# Mutating a minibinder against a bacterial phosphoribosyltransferase domain-containing protein

Target sequence: MPSGQFKPLLSPSDIRDTVDSLAKKIDEDYAGKTPLLVGVLKGAFVFLADLAREIKTDVEIDFIQAVSYGKRESPSTEVLITGEIGTAVKGRDIIIVEGIIDRGTTARAVFDYLSSKGPASIRFCALLVRDSHSGLNIDYAGRLIGPGFVVGYGMDYKGLHRNLPGIHIVE

Starting binder, 66 residues: MTEVERRYELFRSGKMEAEEFFEFAPKELKKAMKNGAPSSYIRFIQRAALAALERAEDEGLYYIQN

Predicted starting complex, target first:
Amino acid sequence: MPSGQFKPLLSPSDIRDTVDSLAKKIDEDYAGKTPLLVGVLKGAFVFLADLAREIKTDVEIDFIQAVSYGKRESPSTEVLITGEIGTAVKGRDIIIVEGIIDRGTTARAVFDYLSSKGPASIRFCALLVRDSHSGLNIDYAGRLIGPGFVVGYGMDYKGLHRNLPGIHIVE
Amino acid sequence: MTEVERRYELFRSGKMEAEEFFEFAPKELKKAMKNGAPSSYIRFIQRAALAALERAEDEGLYYIQN
């Protein structure tokens, strides 16, 4: 058990309301289409599952696995794609689904990776967006949040707590 | 045997540092993905790169975020 405490940020009902709102927006924009939702593992796995179940239009679902890393003696951050998408991307309407977009490094890496495969369109959907102004346009942004390391609802702290029903800030 | 496989064996046997292998492996992964290499080879490079990254993190040279 970590020695710190988790401060509540979003309750399960707050999350449900946010997911419902995002799903309705996607339904409106993709009426008559079949978007491919691409979840960025592992952090998005809960959010994607709930989002997809609330969308009423037909969707396909796949995943990408990515890790962020950097040298401790250098502040730069890079991304390694460790699991590829299995579904054909060419000509598809893609929605990249993340639990949180902070600096946008992972989002940008996944965007570049998918763009190289010739999709018809790519948009971003994130449950949480940091008020950092990453320069990315987030088409479907759930909640704007302030500073603090978040945990729960698929997002881990030191490999644990992804199964918390709500979202918390690690103190 | 490919160069990635040769270098991974050196890393795994302790004859190449994790950082040295990891400087090499992601570049080769990008090439393999772009060139449409067999899925089994891509998965091998992904696993090898991740193993080296995890070792380098354990050694205090790198950090990893989820």

The site centres on two stretches of the target, Val67 to Arg72 and Leu80 to Glu84. The binder's C-terminal strand and the loop before it pair with the first through backbone hydrogen bonds. Binder Phe22, Leu53, Tyr62 and Tyr63 surround target Tyr69, while binder Glu19 and Glu23 form salt bridges with target Lys71. Binder Pro26, Met33 and Gln46 cover the second stretch.

All structures and binding effects described here are computed, and none is measured. Each mutant is made from and compared with the current lead, initially the starting binder.

## Tyr62Trp + Asn66Tyr

Does Tyr62Trp + Asn66Tyr leave binding unchanged? No, predicted binding goes down.

On the binder's strand, Trp62 repeats the tyrosine's contacts with target Tyr69 through Arg72, so the larger ring finds no new partner. The binder's last residue trades a faint touch on target Asp156 and Arg162 for packing against Val67. Binder Tyr63 loses its hydrogen bond to the backbone of target Ser76, a possible cost that cannot be assigned to either mutation alone.

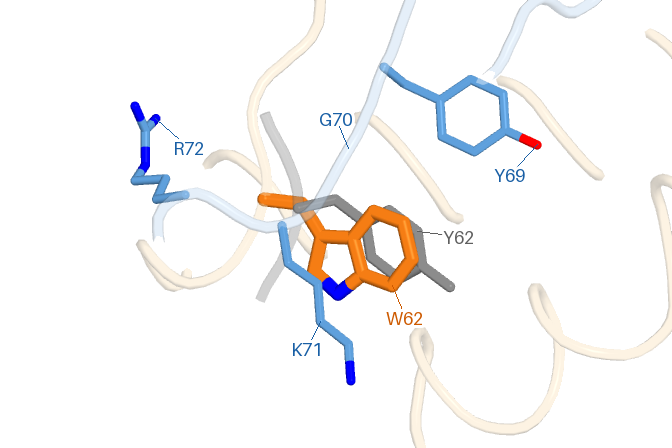
Tyr62Trp beside target Tyr69, Gly70, Lys71 and Arg72, with the old side chain gray, the new one orange and target residues blue. In every panel, a dashed line is a polar contact in that particular model; the text counts only contacts that most of the models share.

## Leu50Phe + Leu53Lys + Glu57Gln

Can you say whether Leu50Phe + Leu53Lys + Glu57Gln raises binding? It doesn't; it sharply lowers predicted binding.

All three positions lie in the binder's third helix. Leu53 rests against target Tyr69, whereas Leu50 and Glu57 only graze the target. The mutant cannot be placed reliably, so its contacts are unknown. Putting a charged lysine into hydrophobic packing is a plausible cause, but the other mutations may contribute.

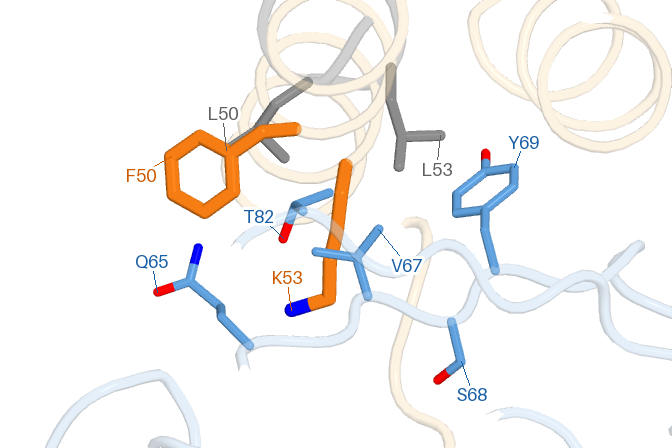
Leu50Phe and Leu53Lys with target Gln65, Val67, Ser68, Tyr69 and Thr82.

## Gly60Asp

If Gly60Asp were made, would you call the result a stronger or weaker binder? Much weaker, by prediction.

Binder Gly60 sits in the loop before the strand, just brushing target Arg72. An acid might seem a natural partner for that arginine, yet no dependable binding arrangement emerges. A nearby opposite charge does not guarantee a salt bridge.

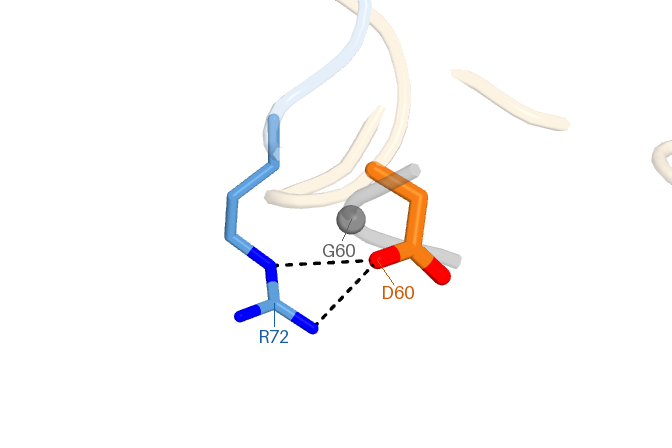
Gly60Asp near target Arg72.

## Gly60Phe + Gln65Glu

Is Gly60Phe + Gln65Glu expected to keep, gain or lose binding? It is expected to lose a great deal.

The binder's loop receives a bulky ring, and strand residue Gln65, whose backbone pairs with target Ser68, becomes negatively charged. Glutamate could in principle keep that pairing, but the mutant's placement is too uncertain to tell, and either mutation could be responsible.

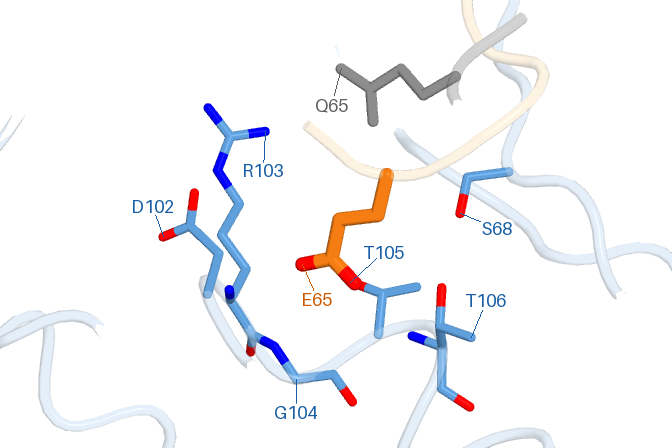
Gln65Glu, with the mutant laid onto the earlier design's pose, shown with target Ser68 and Asp102 through Thr106.

## Phe22Tyr

Does Phe22Tyr leave binding unchanged? No, modelled binding falls.

In the binder's second helix, Phe22 lies against target Tyr69. Tyrosine keeps that packing, adds a hydrogen bond to it and reaches target Leu80. Elsewhere, binder Ile64 meets target Val67, while binder Tyr63 loses its bond to target Ser76. The added contacts do not explain the decline, though the lost bond or the cost of burying a hydroxyl might.

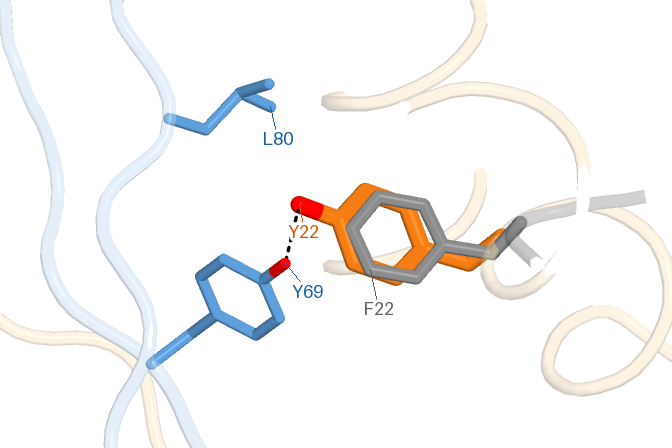
Phe22Tyr with target Tyr69 and Leu80.

## Gly60Ser

Would you say that Gly60Ser raises binding? It doesn't; computed binding drops steeply.

Serine is small and uncharged, yet with it in the binder's loop near target Arg72, the complex has no reliable arrangement. Glycine's slight contact does not account for so large an effect.

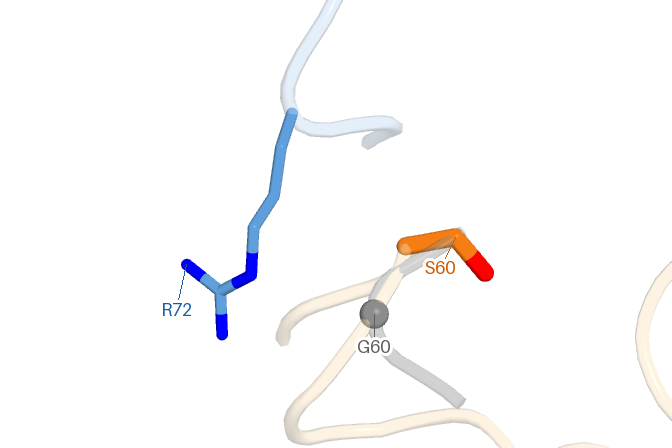
Gly60Ser near target Arg72.

## Gly60Gln

With Gly60Gln, would you call the binder stronger or weaker? Neither; its predicted binding is comparable to before.

Like glycine, binder Gln60 only skims target Arg72. This argues against a strict need for glycine in the loop, and the contacts leave open why glutamine is tolerated when serine and aspartate are not. The starting binder remains the current lead.

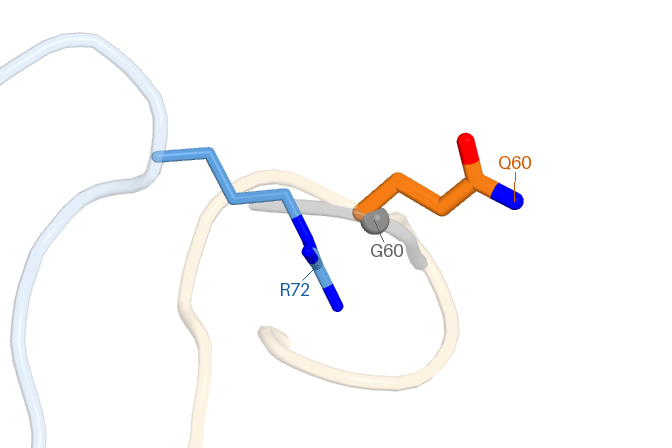
Gly60Gln near target Arg72.

## Gln65Tyr

Should we expect Gln65Tyr to keep, gain or lose binding? It is predicted to gain, and becomes the current lead.

Binder Tyr65 preserves the backbone hydrogen bond with target Ser68 and adds packing against target Ser68, Tyr69 and Thr77. A broad ring covering the paired strands probably provides the benefit. It comes even though binder Tyr62 loses its bond to target Arg72 and binder Tyr63 lets go of target Tyr69 and Ser76.

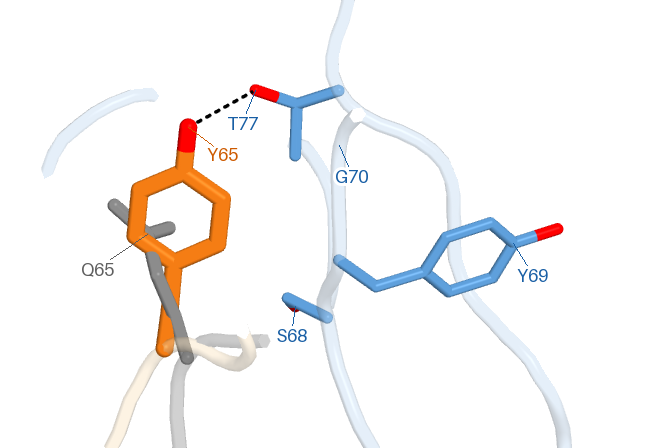
Gln65Tyr with target Ser68, Tyr69, Gly70 and Thr77.

## Leu53Met

Does Leu53Met leave binding unchanged? No, predicted binding goes far down.

Leucine in the binder's third helix contacts target Tyr69, and the longer methionine also reaches target Val67 and Leu80. Neighbouring contacts shift: binder Lys30 gains a salt bridge with target Glu78, and binder Pro26 meets target Tyr69 as binder Tyr62 leaves it. Branched leucine may support a better fit around that ring, even though methionine touches more of the target.

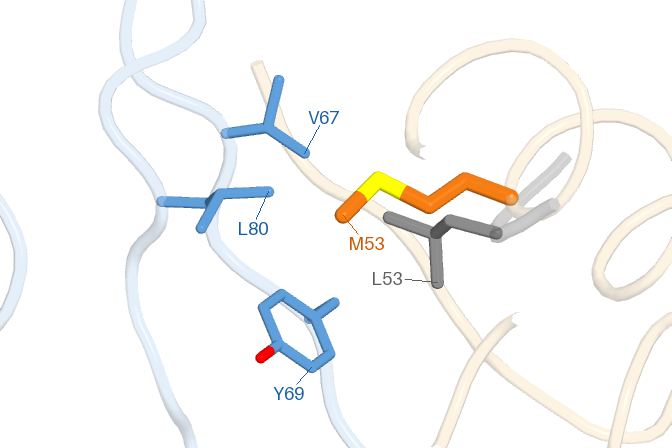
Leu53Met with target Val67, Tyr69 and Leu80.

## Phe22Leu + Tyr63Asp + Ile64Val

Can you say whether Phe22Leu + Tyr63Asp + Ile64Val raises binding? It does in the prediction, and all three mutations join Tyr65 in the current lead.

On the binder's strand, Asp63 keeps the backbone bond with target Gly70, gives up packing against Gly70 and Lys71, and forms a salt bridge with target Arg72. Binder Leu22 loses the phenylalanine's contact with target Tyr69, and Val64 stays as peripheral as isoleucine. The new charge pair is the likeliest explanation, although no mutant isolates it.

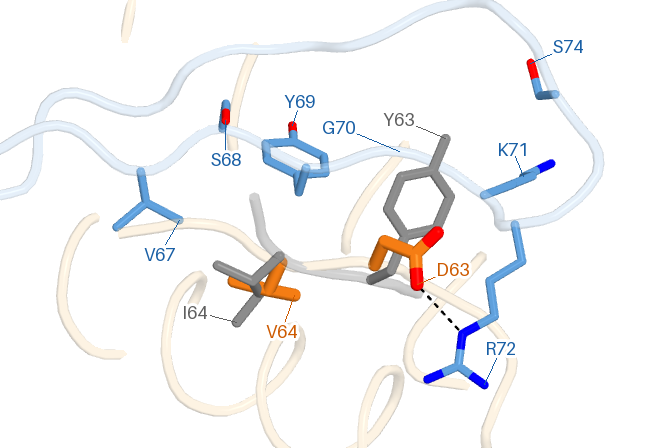
Tyr63Asp and Ile64Val with target Val67 through Arg72 and Ser74.

## Gln46Glu + Leu61Phe + Val64Phe

If Gln46Glu + Leu61Phe + Val64Phe were made, would the binder be stronger or weaker? Far weaker, as modelled.

In the binder's third helix, residue 46 stays against target Thr82, but its hydrogen bond moves from the backbone of Ile81 to that of Gly83. This fits glutamate's lack of a side-chain donor. Binder Phe61 keeps the loop's backbone bond with target Arg72, and Phe64 gains packing against target Val67 and Tyr69. However, binder Met33 leaves target Ile81, and binder Tyr62 loses its bond to Arg72. Added charge, added bulk or both may disturb the fit.

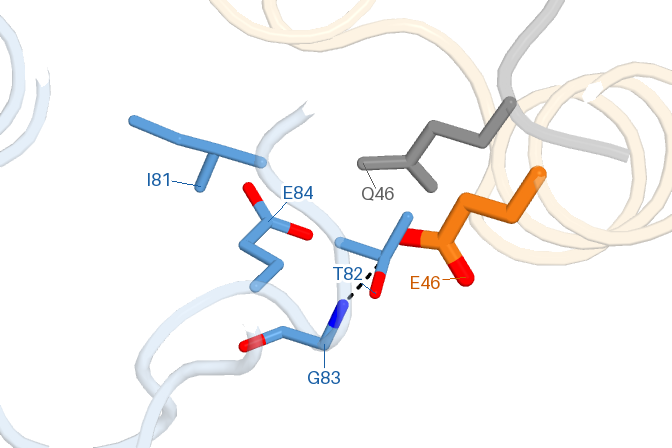
Gln46Glu with target Ile81, Thr82, Gly83 and Glu84.

## Met33Arg

Is the Met33Arg mutant likely to keep, gain or lose binding? It is predicted to keep it, and the current lead stands.

Met33, in the binder's second helix, lies against target Ile81, Glu84 and Tyr113. Arginine still packs against Ile81 and Tyr113, while adding a hydrogen bond to the Ile81 backbone and a salt bridge with Glu84. These polar gains may only repay the cost of stripping water from the charges.

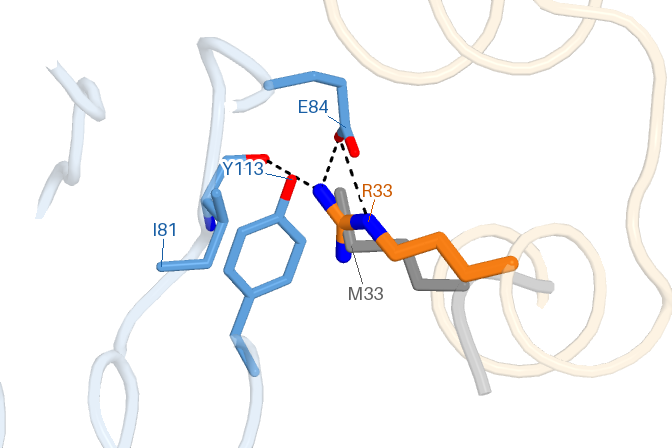
Met33Arg with target Ile81, Glu84 and Tyr113.

## Leu50Val

Does Leu50Val leave binding unchanged? Yes, predicted binding is about the same, and the mutation is not carried forward.

In the current lead, Leu50 on the third helix rests against target Thr82. Valine does too, suggesting that a smaller hydrophobic side chain suffices here.

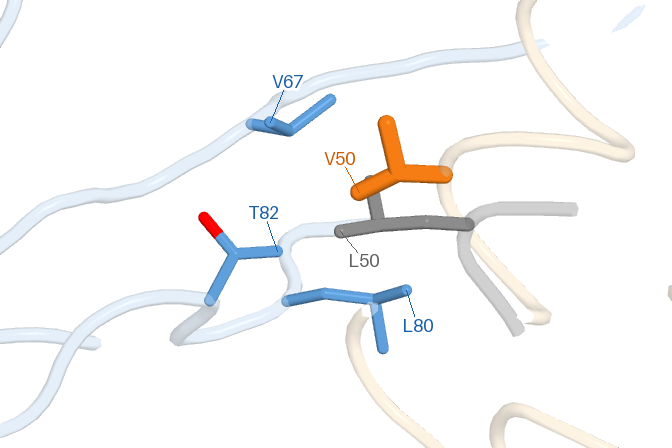
Leu50Val with target Val67, Leu80 and Thr82.

## Leu22Met + Ala56Leu

Would you say that Leu22Met + Ala56Leu raises binding? It does, by computation, and this mutant becomes the current lead.

Where binder Leu22 has no lasting contact, flexible Met22 reaches target Tyr69. Binder Glu19 stops packing against target Lys71 but retains its salt bridge. Position 56, in the binder's third helix, has no steady target partner before or after. Restored nonpolar packing against Tyr69 plausibly helps, though an indirect contribution from Leu56 cannot be excluded.

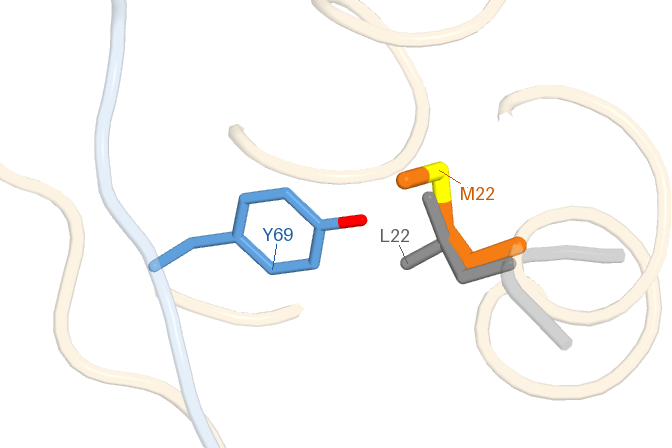
Leu22Met beside target Tyr69.

## Pro26Leu + Leu61Met

With Pro26Leu + Leu61Met, would you call the binder stronger or weaker? Much weaker, according to the prediction.

Pro26 in the binder's second helix sits against target Leu80, which the larger leucine hardly contacts. Along the same helix, Met22, Leu29 and Met33 lose their packing against target Tyr69, Leu80 and Ile81, respectively. Binder Met61 keeps the loop's backbone bond with target Arg72. The pattern suggests a poorly seated helix, but the two mutations are not tested separately.

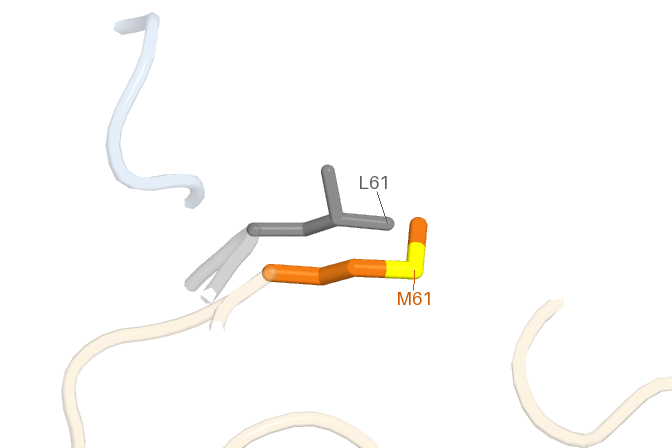
Leu61Met, with no target residue close enough to be drawn.

## Pro26Ala + Val64Ile + Tyr65Glu

Is Pro26Ala + Val64Ile + Tyr65Glu expected to keep, gain or lose binding? It is expected to lose binding.

Binder Ala26 only grazes target Leu80, where proline packs, and Ile64 remains marginal on the strand. Binder Glu65 preserves the backbone bond with target Ser68 but lacks the contact that Tyr65 makes with target Phe149 in the current lead. Either loss of packing could explain the decline.

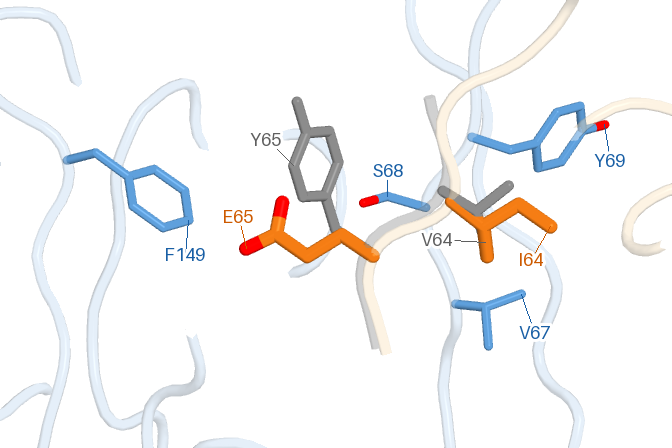
Tyr65Glu and Val64Ile with target Val67, Ser68, Tyr69 and Phe149.

## The resulting design

The best design overall is the Leu22Met + Ala56Leu mutant, which differs from the start by Phe22Met + Ala56Leu + Tyr63Asp + Ile64Val + Gln65Tyr. It is predicted to bind far better than the starting binder, and its interface is modelled with confidence.

Final sequence: MTEVERRYELFRSGKMEAEEFMEFAPKELKKAMKNGAPSSYIRFIQRAALAALERLEDEGLYDVYN

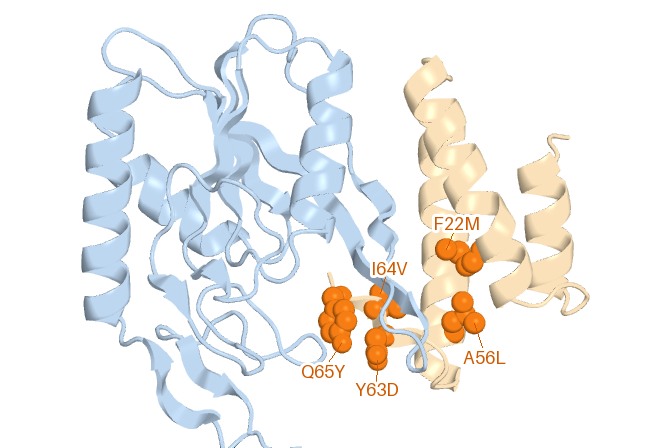
The whole final complex, with the target pale blue, the binder pale orange and side chains that differ from the start as orange spheres.

## What this target wants from a binder

The predictions favor backbone pairing from binder positions 61, 63 and 65 to target Arg72, Gly70 and Ser68, reinforced by side chains. Tyrosine at 65 has the clearest support. Aspartate at 63 complements target Arg72, although its benefit appears only alongside other mutations.

Around target Tyr69, they favor packing from binder Met22, Leu53 and Tyr62, with binder Glu19 pairing with target Lys71 nearby. Over target Leu80 to Glu84, they favor keeping binder Pro26, Leu29 and Gln46. Binder position 33 accepts the long side chain of either methionine or arginine, and position 50 accepts leucine or valine.

The predictions disfavor tyrosine at binder position 22, methionine at 53, and aspartate or serine at 60. Less certainly, because the evidence comes from combined mutations, they disfavor replacing Pro26, placing charges at 46, 53 or 65, and adding aromatic bulk at 50, 60, 61, 62, 64 or 66. Extra contacts alone do not ensure better predicted binding, so weigh each against what the rest of the interface gives up.